The target is a putative bacterial pterin-4-alpha-carbinolamine dehydratase.

Target sequence: MNLAEKHCVPCRGGVPPLKGEALEQMKAQVPGWQVVDEHHLARTHTFPDFRTALDFVNRVGAIAEAEGHHPDVYLSWGKAEVRIWTHKINGLTESDFILAAKIDGLSR

Starting nanobody, numbered sequentially along the chain: EVQLVESGGGLVQAGGSLRLFCAASGFTVSDRAMAWLRQAPGKRREWVAYILTDGFTFYADSVRDRFTISRDNAKNTVSLQMNSLKPEDTAIYFCAAPGGPSPTFLVPYEALAHWGQGTQVTVSS

A model of the two together, with the target as the first chain:
């Protein structure tokens, strides 16, 4: 089952963040996303105007609400940057990659 | 196999008109947002116009009121009518689409999966 077909699960804490080879294997499944400092995923999305960037952000928000897993989003004219990590462990879990894959699914 | 094929480019004098066509195969143009972009020599590729599945259209400021994007569902094409052409409109024009059916919104540039080979438009003074 690929990442986009899974669902995010709440992090209970006490589990180590993904690092090293496990992190690289997950990253390979969302190749358009950058992994920053083994801490968060980031991806910038470019649009011709504010309307289309805002529309994208609203759709990202709908996915996040449905999954119960939420990103940081930076919206500006023609651009939306999305950053994803799991706050309870201050790092990356499978749910962060699941959310990234579902966001990529908006573009199919 | 998805394909986009542009046509209608050519050489035209300033003030003239051209109509570009984008023929799609492997998907239905009414199911996806469709876009025209262009690349002038030495410049980045830029958005020109888009049309959403609900018919909403957008135009870059530089072409507003001169260009019209439209969709012909019966022929499975998208077209770009270009009027009052200027030398700065000189570029290769590309038709582009997302990888699959999408709701009534535009996917980001980084997610445009299908591109035509482009058609050259040259506007002489």
């Amino acid at each position: 089952m690929n990442l986009a077909e899974k669902h995010c699960v709440p992090c209970r804490g006490g589990v180590p963040p993904l690092k090293g080879e496990a992190l690289e294997q997950m990253k390979a499944q969302v190749p358009g996303w950058q992994v920053v400092d083994e801490h968060h995923l980031a991806r910038t999305h470019t649009f011709p105007d504010f309307r289309t960037a805002l529309d994208f952000v609203n759709r990202v928000g709908a996915i996040a609400e449905a999954e119960g897993h939420h990103p940081d989003v930076y919206l500006s004219w023609g651009k939306a940057e999305v950053r994803i990590w799991t706050h309870k462990i201050n790092g990356l879990t499978e749910s962060d990659f699941i959310l990234a894959a579902k966001i990529d699914g908006l573009s199919r | 196999e998805v394909q986009l094929v542009e046509s209608g480019g050519g050489l035209v004098q300033a003030g003239g008109s051209l109509r570009l066509f984008c023929a799609a195969s492997g998907f239905t143009v009414s199911d996806r947002a469709m876009a025209w972009l262009r690349q002038a020599p030495g410049k980045r590729r830029e958005w020109v116009a888009y049309i959403l599945t609900d018919g909403f259209t957008f135009y870059a400021d530089s072409v507003r009121d001169r260009f019209t994007i439209s969709r012909d569902n019966a022929k499975n094409t998208v077209s770009l009518q270009m009027n009052s052409l200027k030398p700065e409109d000189t570029a290769i024009y590309f038709c582009a689409a997302p990888g699959g059916p999408s709701p009534t919104f535009l996917v980001p540039y980084e997610a445009l999966a299908h591109w035509g080979q482009g058609t050259q438009v040259t506007v002489s003074s």

All structures and effects on binding described here come from computation, not from experiment.

## Mutant 1: positions 104 and 108

Thr104Gly + Pro108Asn, made in CDR3 of the starting nanobody, lowers predicted affinity sharply. Binder Pro108 originally rests against target His45 and Phe47, while binder Thr104 only grazes target Arg59. The mutant cannot be placed reliably on the target, so its contacts are unknown. A polar asparagine may be a poor substitute for a rigid, nonpolar ring beside aromatic side chains, but the two mutations cannot be judged separately. The starting sequence remains the working design.

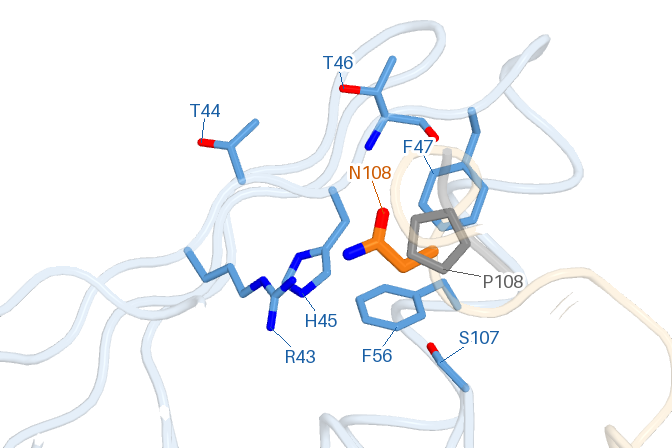
Pro108Asn overlaid on the earlier pose near target His45 and Phe47, with the old side chain gray, the new one orange and target residues blue. These views use one predicted model apiece and draw its polar contacts as dashes; the text counts only contacts that most of the models share.

## Mutant 2: positions 52 and 106

With Leu52Phe + Leu106Val, predicted affinity falls steeply. In the working design, binder Leu106 lies against target Pro48 and Thr52, and binder Leu52 in CDR2 just reaches target Arg51. No dependable pose emerges for the mutant. The shorter valine may fail to reach its partners, or phenylalanine may crowd the edge of the interface.

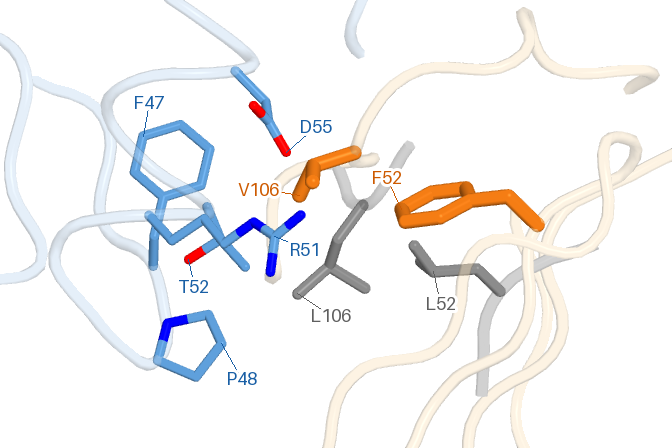
Leu106Val and Leu52Phe beside target Pro48, Arg51 and Thr52.

## Mutant 3: positions 58 and 110

Phe58Asn + Glu110Asp raises predicted affinity and becomes the working design. Binder Phe58 covers target Pro48 and Asp49, whereas the new asparagine hydrogen-bonds to Asp49. Binder Glu110 lies along target His45 and Thr46, hydrogen-bonding to the latter, and the shorter aspartate instead forms a salt bridge with target Arg43.

Elsewhere, binder Tyr50 gains packing against target Asp49 and binder Ala111 against target Ser107, while binder Tyr109 loses its packing against target Thr46. Each mutation gives a charged target residue a polar partner, and either could account for the gain.

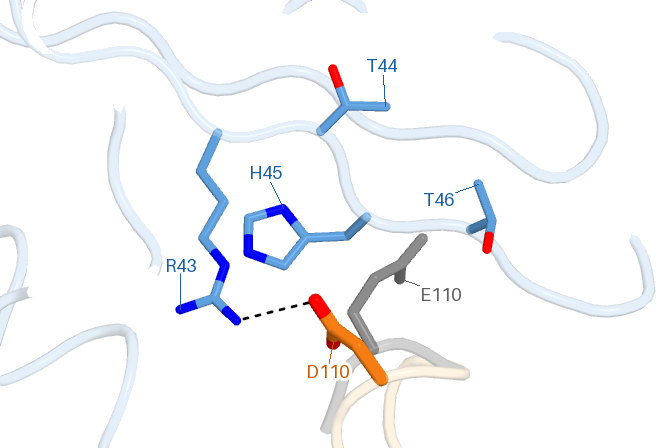
Glu110Asp beside target Arg43, His45 and Thr46.

## Mutant 4: positions 52 and 108

Predicted affinity falls with Leu52Asn + Pro108Ala. Binder Pro108 now sits among target His45, Phe47 and Phe56, while binder Leu52 still only brushes target Arg51. The mutant's placement is uncertain. Alanine would fill less of the aromatic patch and restrain the loop less than proline does, although the change in CDR2 may also contribute.

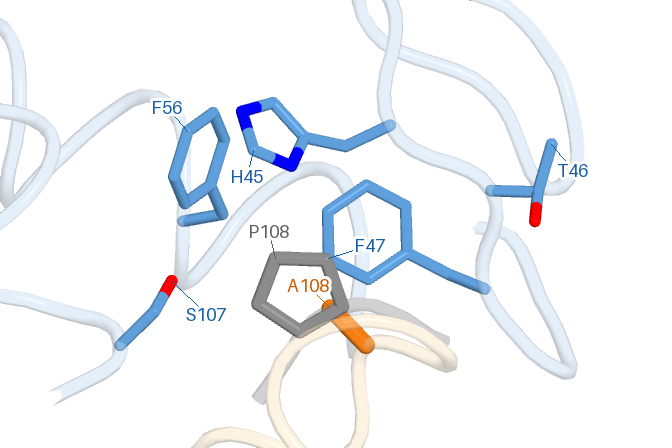
Pro108Ala with target His45, Phe47 and Phe56.

## Mutant 5: positions 58 and 105

Asn58Lys + Phe105Gln brings a large fall in predicted affinity. It replaces both the asparagine that hydrogen-bonds to target Asp49 and the ring that lies against target Asp55 and Arg59, and it yields no reliable complex. Charged side chains have nonpolar stretches on which a ring can rest, and glutamine may cover these poorly. Lysine could in principle pair with the target aspartate, so charge alone does not explain the result.

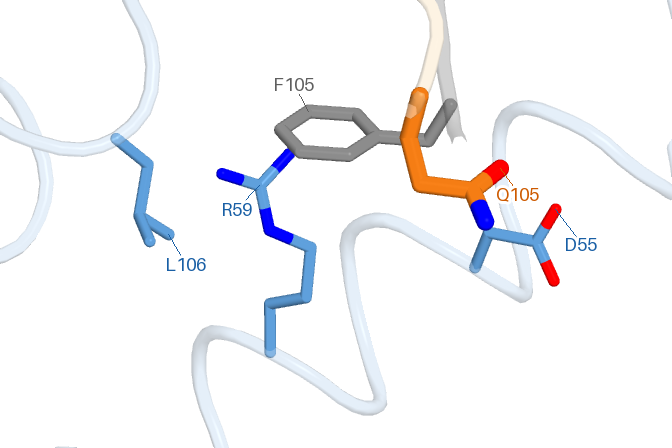
Phe105Gln near target Asp55, Arg59 and Leu106.

## Mutant 6: positions 54 and 108

For Asp54Ala + Pro108Met, predicted affinity is far below that of the working design. Binder Asp54 has only marginal contact with target Arg51, whereas binder Pro108 nestles against target His45, Phe47 and Phe56. The mutant has no trustworthy pose. Methionine keeps the nonpolar character of proline but not its compact shape, which may matter here. Removing a negative charge near the target arginine could also carry a cost.

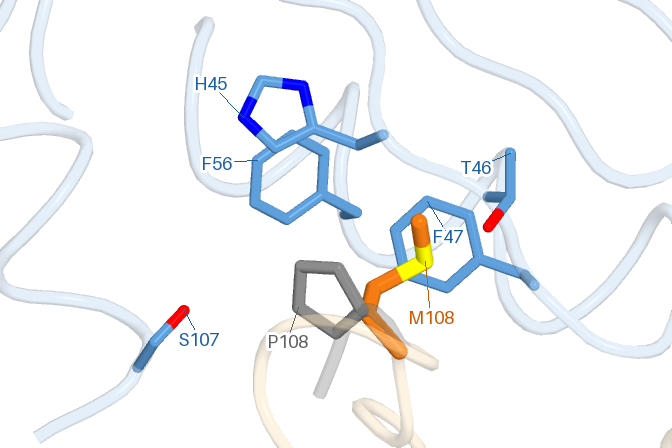
Pro108Met overlaid on the earlier pose, with target His45, Phe47 and Phe56.

## Mutant 7: positions 101 and 111

With Pro101Asn + Ala111Tyr, predicted affinity rises sharply, and both mutations enter the working design. Binder Pro101 has no steady partner, but asparagine hydrogen-bonds to the backbone of target Gly105 and Arg108. It also rests against that arginine and makes a main-chain hydrogen bond with it. Proline has no backbone NH or polar side chain to offer such a site.

Binder Ala111 touches only target Ser107. Tyrosine keeps that contact, extends to target Arg43, His45, Phe56, Asp104 and Leu106, and hydrogen-bonds to His45 and Asp104. Its ring appears to fill a space between strand and helix, where polar partners suit its hydroxyl.

Binder Asp54 also gains a salt bridge with target Arg51, and binder Ser102 a hydrogen bond to the backbone of target Leu106, while binder Thr104 loses a hydrogen bond to target Arg59. Both mutations add contacts, so neither can take sole credit.

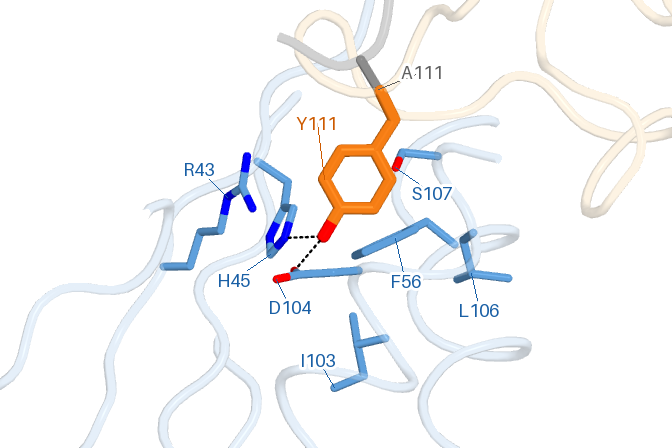
Ala111Tyr among target Arg43, His45, Phe56, Asp104, Leu106 and Ser107.

## Mutant 8: positions 56 and 108

Phe56Gln + Pro108Phe greatly reduces predicted affinity. The binder's Phe56 normally leans on target Arg51, and its Pro108 on target His45, Phe47 and Phe56. No convincing pose is found after the change. Glutamine gives up the flat aromatic face that suits an arginine, and phenylalanine may be too bulky for the space that proline occupies.

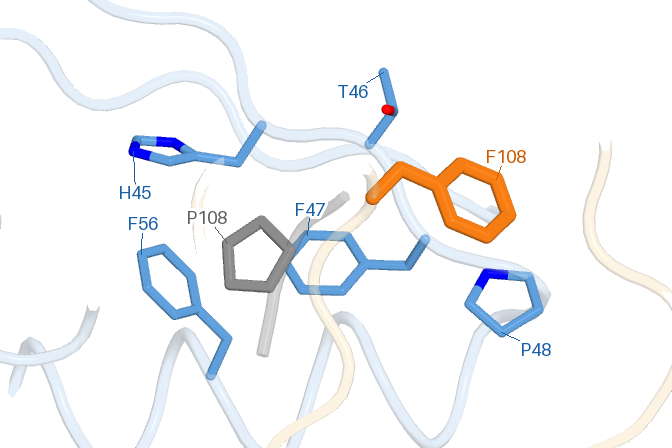
Pro108Phe overlaid on the earlier pose, beside target His45, Phe47 and Phe56.

## Mutant 9: positions 105 and 108

Predicted affinity drops steeply with Phe105Trp + Pro108Leu. Binder Phe105 contacts target Phe56, Arg59 and Leu106, and binder Pro108 meets the same target phenylalanine along with His45 and Phe47. Both replacements are hydrophobic but larger, so they may overfill this shared surface. Without a reliable model of the mutant complex, crowding remains an inference.

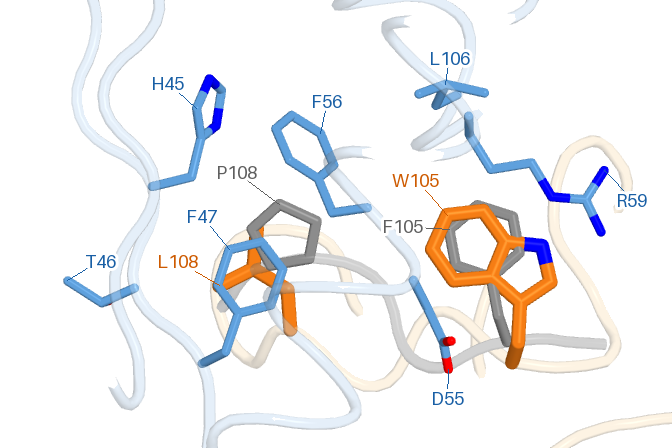
Phe105Trp and Pro108Leu with target His45, Phe47, Phe56, Arg59 and Leu106.

## Mutant 10: positions 109 and 111

Tyr109His + Tyr111Ala causes a large loss of predicted affinity. Binder Tyr109 holds target Thr46 through a main-chain hydrogen bond, which histidine could in principle keep. Alanine at binder position 111, however, removes the ring spanning strand and helix, and the hydroxyl able to bond with target His45 and Asp104. That seems the likelier cause, though the mutations are not tested apart and the new pose is unresolved.

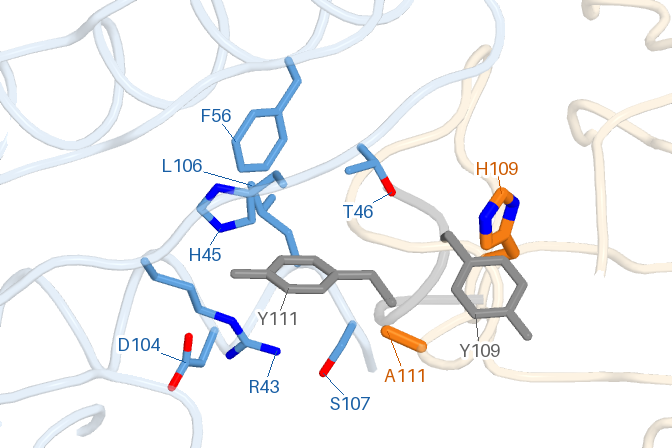
Tyr111Ala and Tyr109His overlaid on the earlier pose, near target His45, Thr46 and Asp104.

## Mutant 11: positions 101 and 110

After Asn101Gln + Asp110Trp, predicted affinity is much lower. Binder Asn101 hydrogen-bonds to the backbone of target Gly105 and Arg108, while binder Asp110 only skims target Arg43 in this working design. The mutant cannot be positioned with confidence. Hydrogen bonds depend on distance and angle, so the extra methylene of glutamine may misplace its amide. Tryptophan, meanwhile, adds bulk and removes a negative charge near target Arg43.

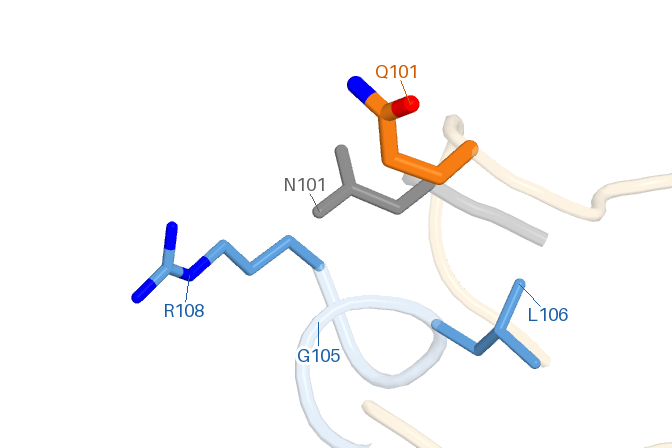
Asn101Gln beside target Gly105, Leu106 and Arg108.

## Mutant 12: positions 109 and 111

Tyr109His + Tyr111Lys sends predicted affinity sharply down. No dependable pose shows whether binder position 109 keeps its main-chain bond to target Thr46. Lysine at binder position 111 might seem a good partner for target Asp104, but it lacks the broad ring of tyrosine and would bring positive charge near target Arg43. As in mutant 10, a cost from the histidine cannot be excluded.

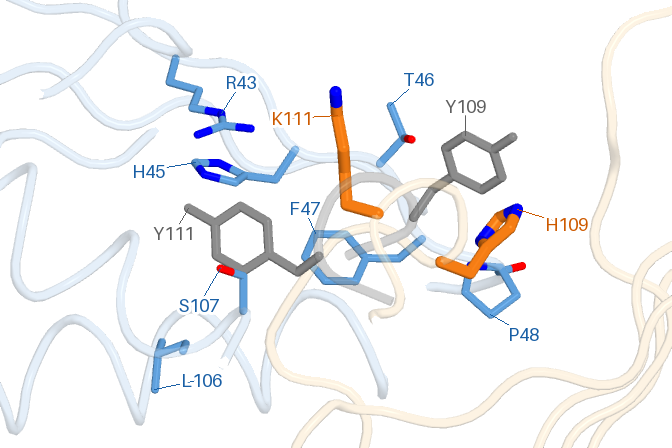
Tyr111Lys and Tyr109His overlaid on the earlier pose, with target Arg43, His45 and Thr46.

## Mutant 13: positions 100 and 104

Predicted affinity rises with Gly100Ser + Thr104Gly, and this pair joins the working design. Binder position 100 only grazes target Arg108 as either glycine or serine, and binder position 104 has no steady contact before or after. The gain in contacts lies elsewhere, in a hydrogen bond from binder Asp110 to target His45. Contacts at the mutated sites do not explain the result, but moving a glycine along CDR3 may alter which shapes the loop prefers.

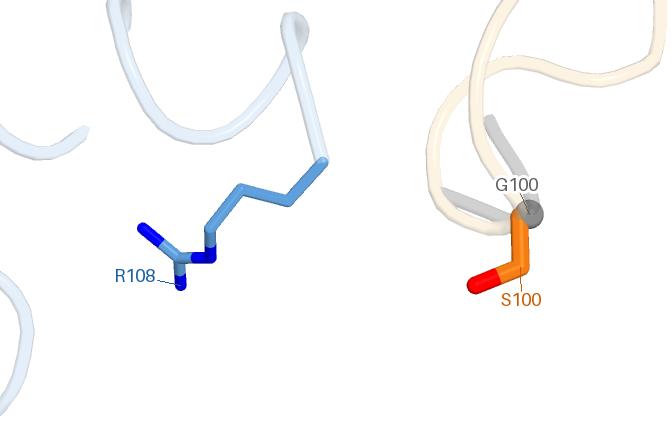
Gly100Ser near target Arg108.

## Mutant 14: positions 56 and 58

Phe56Ala + Asn58Lys lowers predicted affinity by a wide margin. Binder Lys58 replaces a hydrogen bond to target Asp49 with a salt bridge and packing, but binder Ala56 no longer reaches target Arg51. Binder Phe105 also loses target Leu106, and binder Asp110 loses its bond to target His45. The new charge pair apparently cannot offset these losses. Lysine itself may share the blame, since mutant 5 also carries it.

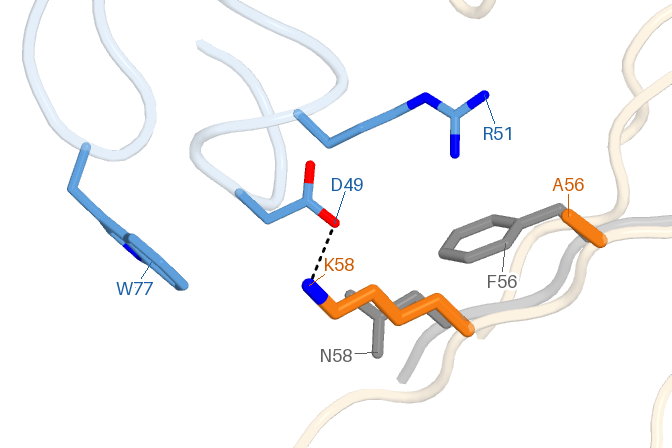
Asn58Lys and Phe56Ala with target Asp49, Arg51 and Trp77.

## Mutant 15: positions 108 and 111

A steep fall in predicted affinity follows Pro108Phe + Tyr111Lys. In the working design, binder Pro108 and Tyr111 both touch target His45 and Phe56, and the tyrosine also reaches target Ile103 and hydrogen-bonds to target Asp104. The mutant's binding mode is unclear. Enlarging one side chain while making the other flexible and charged probably spoils their joint fit, in line with mutants 8 and 12.

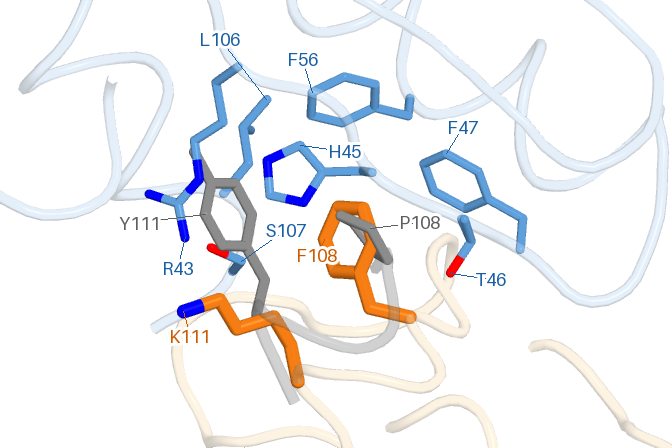
Tyr111Lys and Pro108Phe near target Arg43, His45, Phe47 and Phe56.

## Mutant 16: positions 105 and 110

Phe105Asp + Asp110Gly leaves predicted affinity far lower. Binder Phe105 now lies across target Asp55, Phe56, Arg59 and Leu106, and binder Asp110 forms a salt bridge with target Arg43 and a hydrogen bond with target His45. Although no reliable pose is available, glycine has no side chain to keep those links. Aspartate at binder position 105 would give up nonpolar surface and might repel target Asp55.

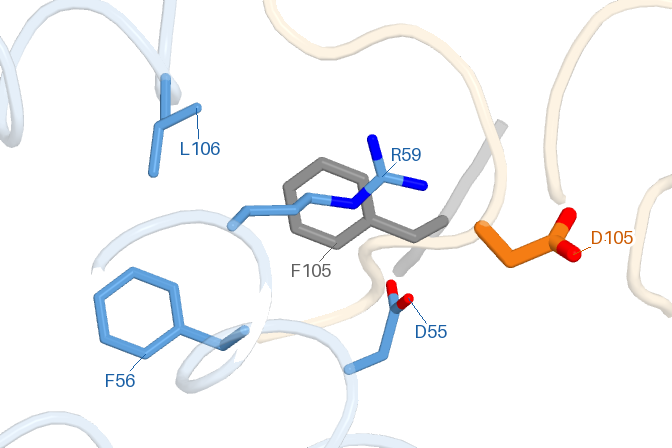
Phe105Asp beside target Asp55, Phe56, Arg59 and Leu106.

## Mutant 17: positions 102 and 111

With Ser102Arg + Tyr111Asp, predicted affinity falls sharply. Binder Ser102 hydrogen-bonds to the backbone of target Leu106, whereas arginine rests against that leucine and brings its charge close to target Arg59. Binder Asp111 forms a salt bridge with target Arg43 and touches and hydrogen-bonds to target Ser107, but most of the tyrosine's packing is gone.

Binder Asp110 loses its links to target Arg43 and His45, and binder Phe105 loses target Leu106. New packing of binder Val107 on target Ser107 and binder Tyr109 on target Thr46 does not appear to compensate. Lost aromatic contact and charge repulsion are both plausible causes.

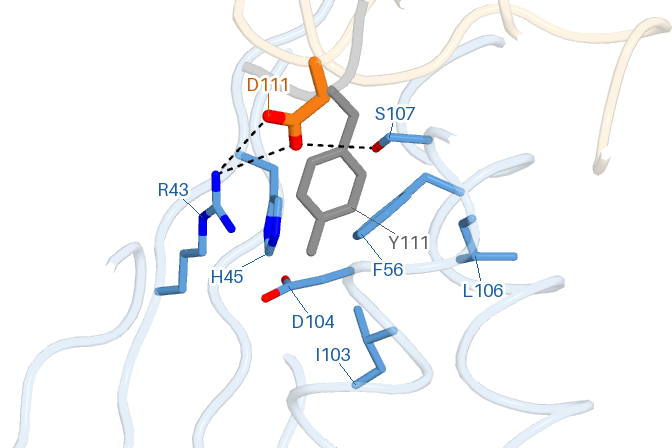
Tyr111Asp among target Arg43, His45, Asp104 and Ser107.

## Mutant 18: positions 110 and 111

Asp110Ala + Tyr111Ala produces a large drop in predicted affinity. Methyl groups replace the carboxylate that engages target Arg43 and His45 and the aromatic side chain that reaches from target His45 to Asp104. The resulting complex cannot be modelled with confidence. Earlier working designs do have a defined pose with alanine at binder position 111, so the loss of the aspartate or the changed loop context may matter too.

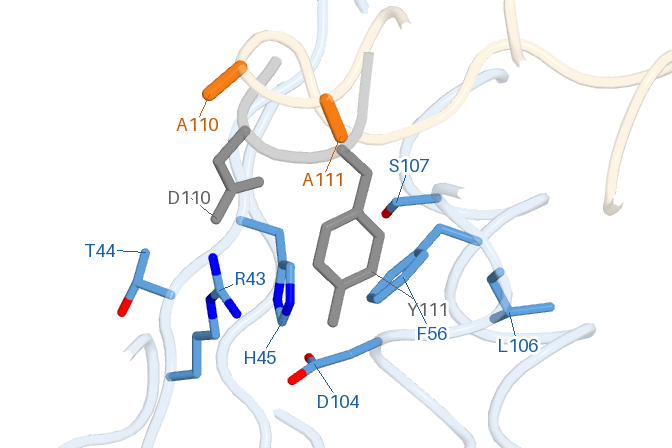
Tyr111Ala and Asp110Ala with target Arg43, His45, Phe56 and Asp104.

## Mutant 19: positions 52 and 58

Predicted affinity falls greatly with Leu52Glu + Asn58His. Where binder Leu52 only brushes target Arg51, glutamate forms a salt bridge, but it also approaches the like charge of target Asp55. Binder His58 keeps the hydrogen bond to target Asp49 and adds packing, and binder Tyr111 gains a hydrogen bond to target His45. However, binder Phe105 loses contact with target Asp55, Phe56 and Leu106. Repulsion and lost packing may outweigh the added polar contacts.

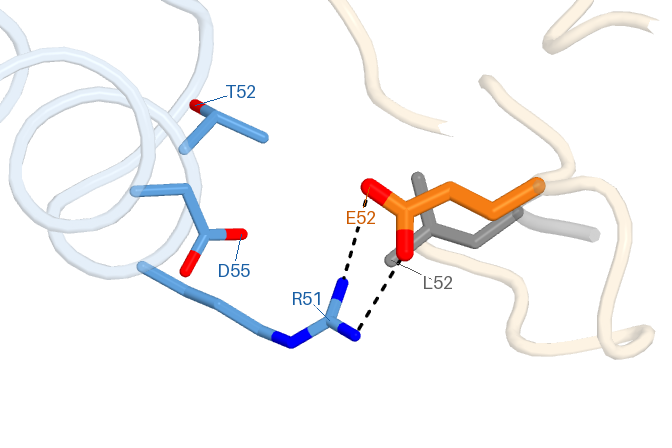
Leu52Glu beside target Arg51, Thr52 and Asp55.

## What the predictions favor

The best design overall is mutant 13, whose predicted affinity is far above that of the start. It carries Phe58Asn + Gly100Ser + Pro101Asn + Thr104Gly + Glu110Asp + Ala111Tyr.

Final sequence: EVQLVESGGGLVQAGGSLRLFCAASGFTVSDRAMAWLRQAPGKRREWVAYILTDGFTNYADSVRDRFTISRDNAKNTVSLQMNSLKPEDTAIYFCAAPGSNSPGFLVPYDYLAHWGQGTQVTVSS

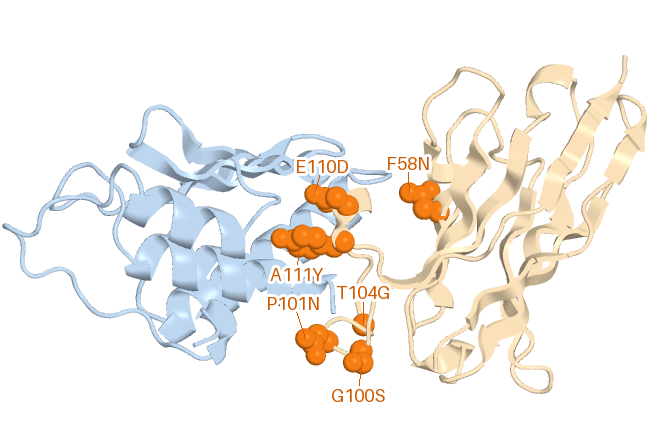
The whole final complex, with the target pale blue, the binder pale orange and side chains that differ from the start as orange spheres.

Because the mutations come in pairs, preferences at single positions are inferences. In CDR3, the predictions favor closely fitted rings around target Phe56: tyrosine at binder position 111, also bonding to target Asp104, a compact proline at binder position 108 and phenylalanine at 105. Binder Trp47, Tyr50 and Leu106 supply aromatic or nonpolar surface around target Pro48, and binder Phe56 offers a ring to target Arg51.

Around this packing, short polar side chains are favored. Binder Asn58 pairs with target Asp49, binder Asp110 with target Arg43 and His45, and binder Asn101 and Ser102 with the target backbone from Gly105 to Arg108. Binder Tyr109 contributes a main-chain bond to target Thr46.

The predictions disfavor replacing binder Pro108, changing the aromatic residues at binder positions 56, 105 and 111, and placing charges beside like charges on the target. They also argue against accepting a new salt bridge at the expense of established aromatic packing.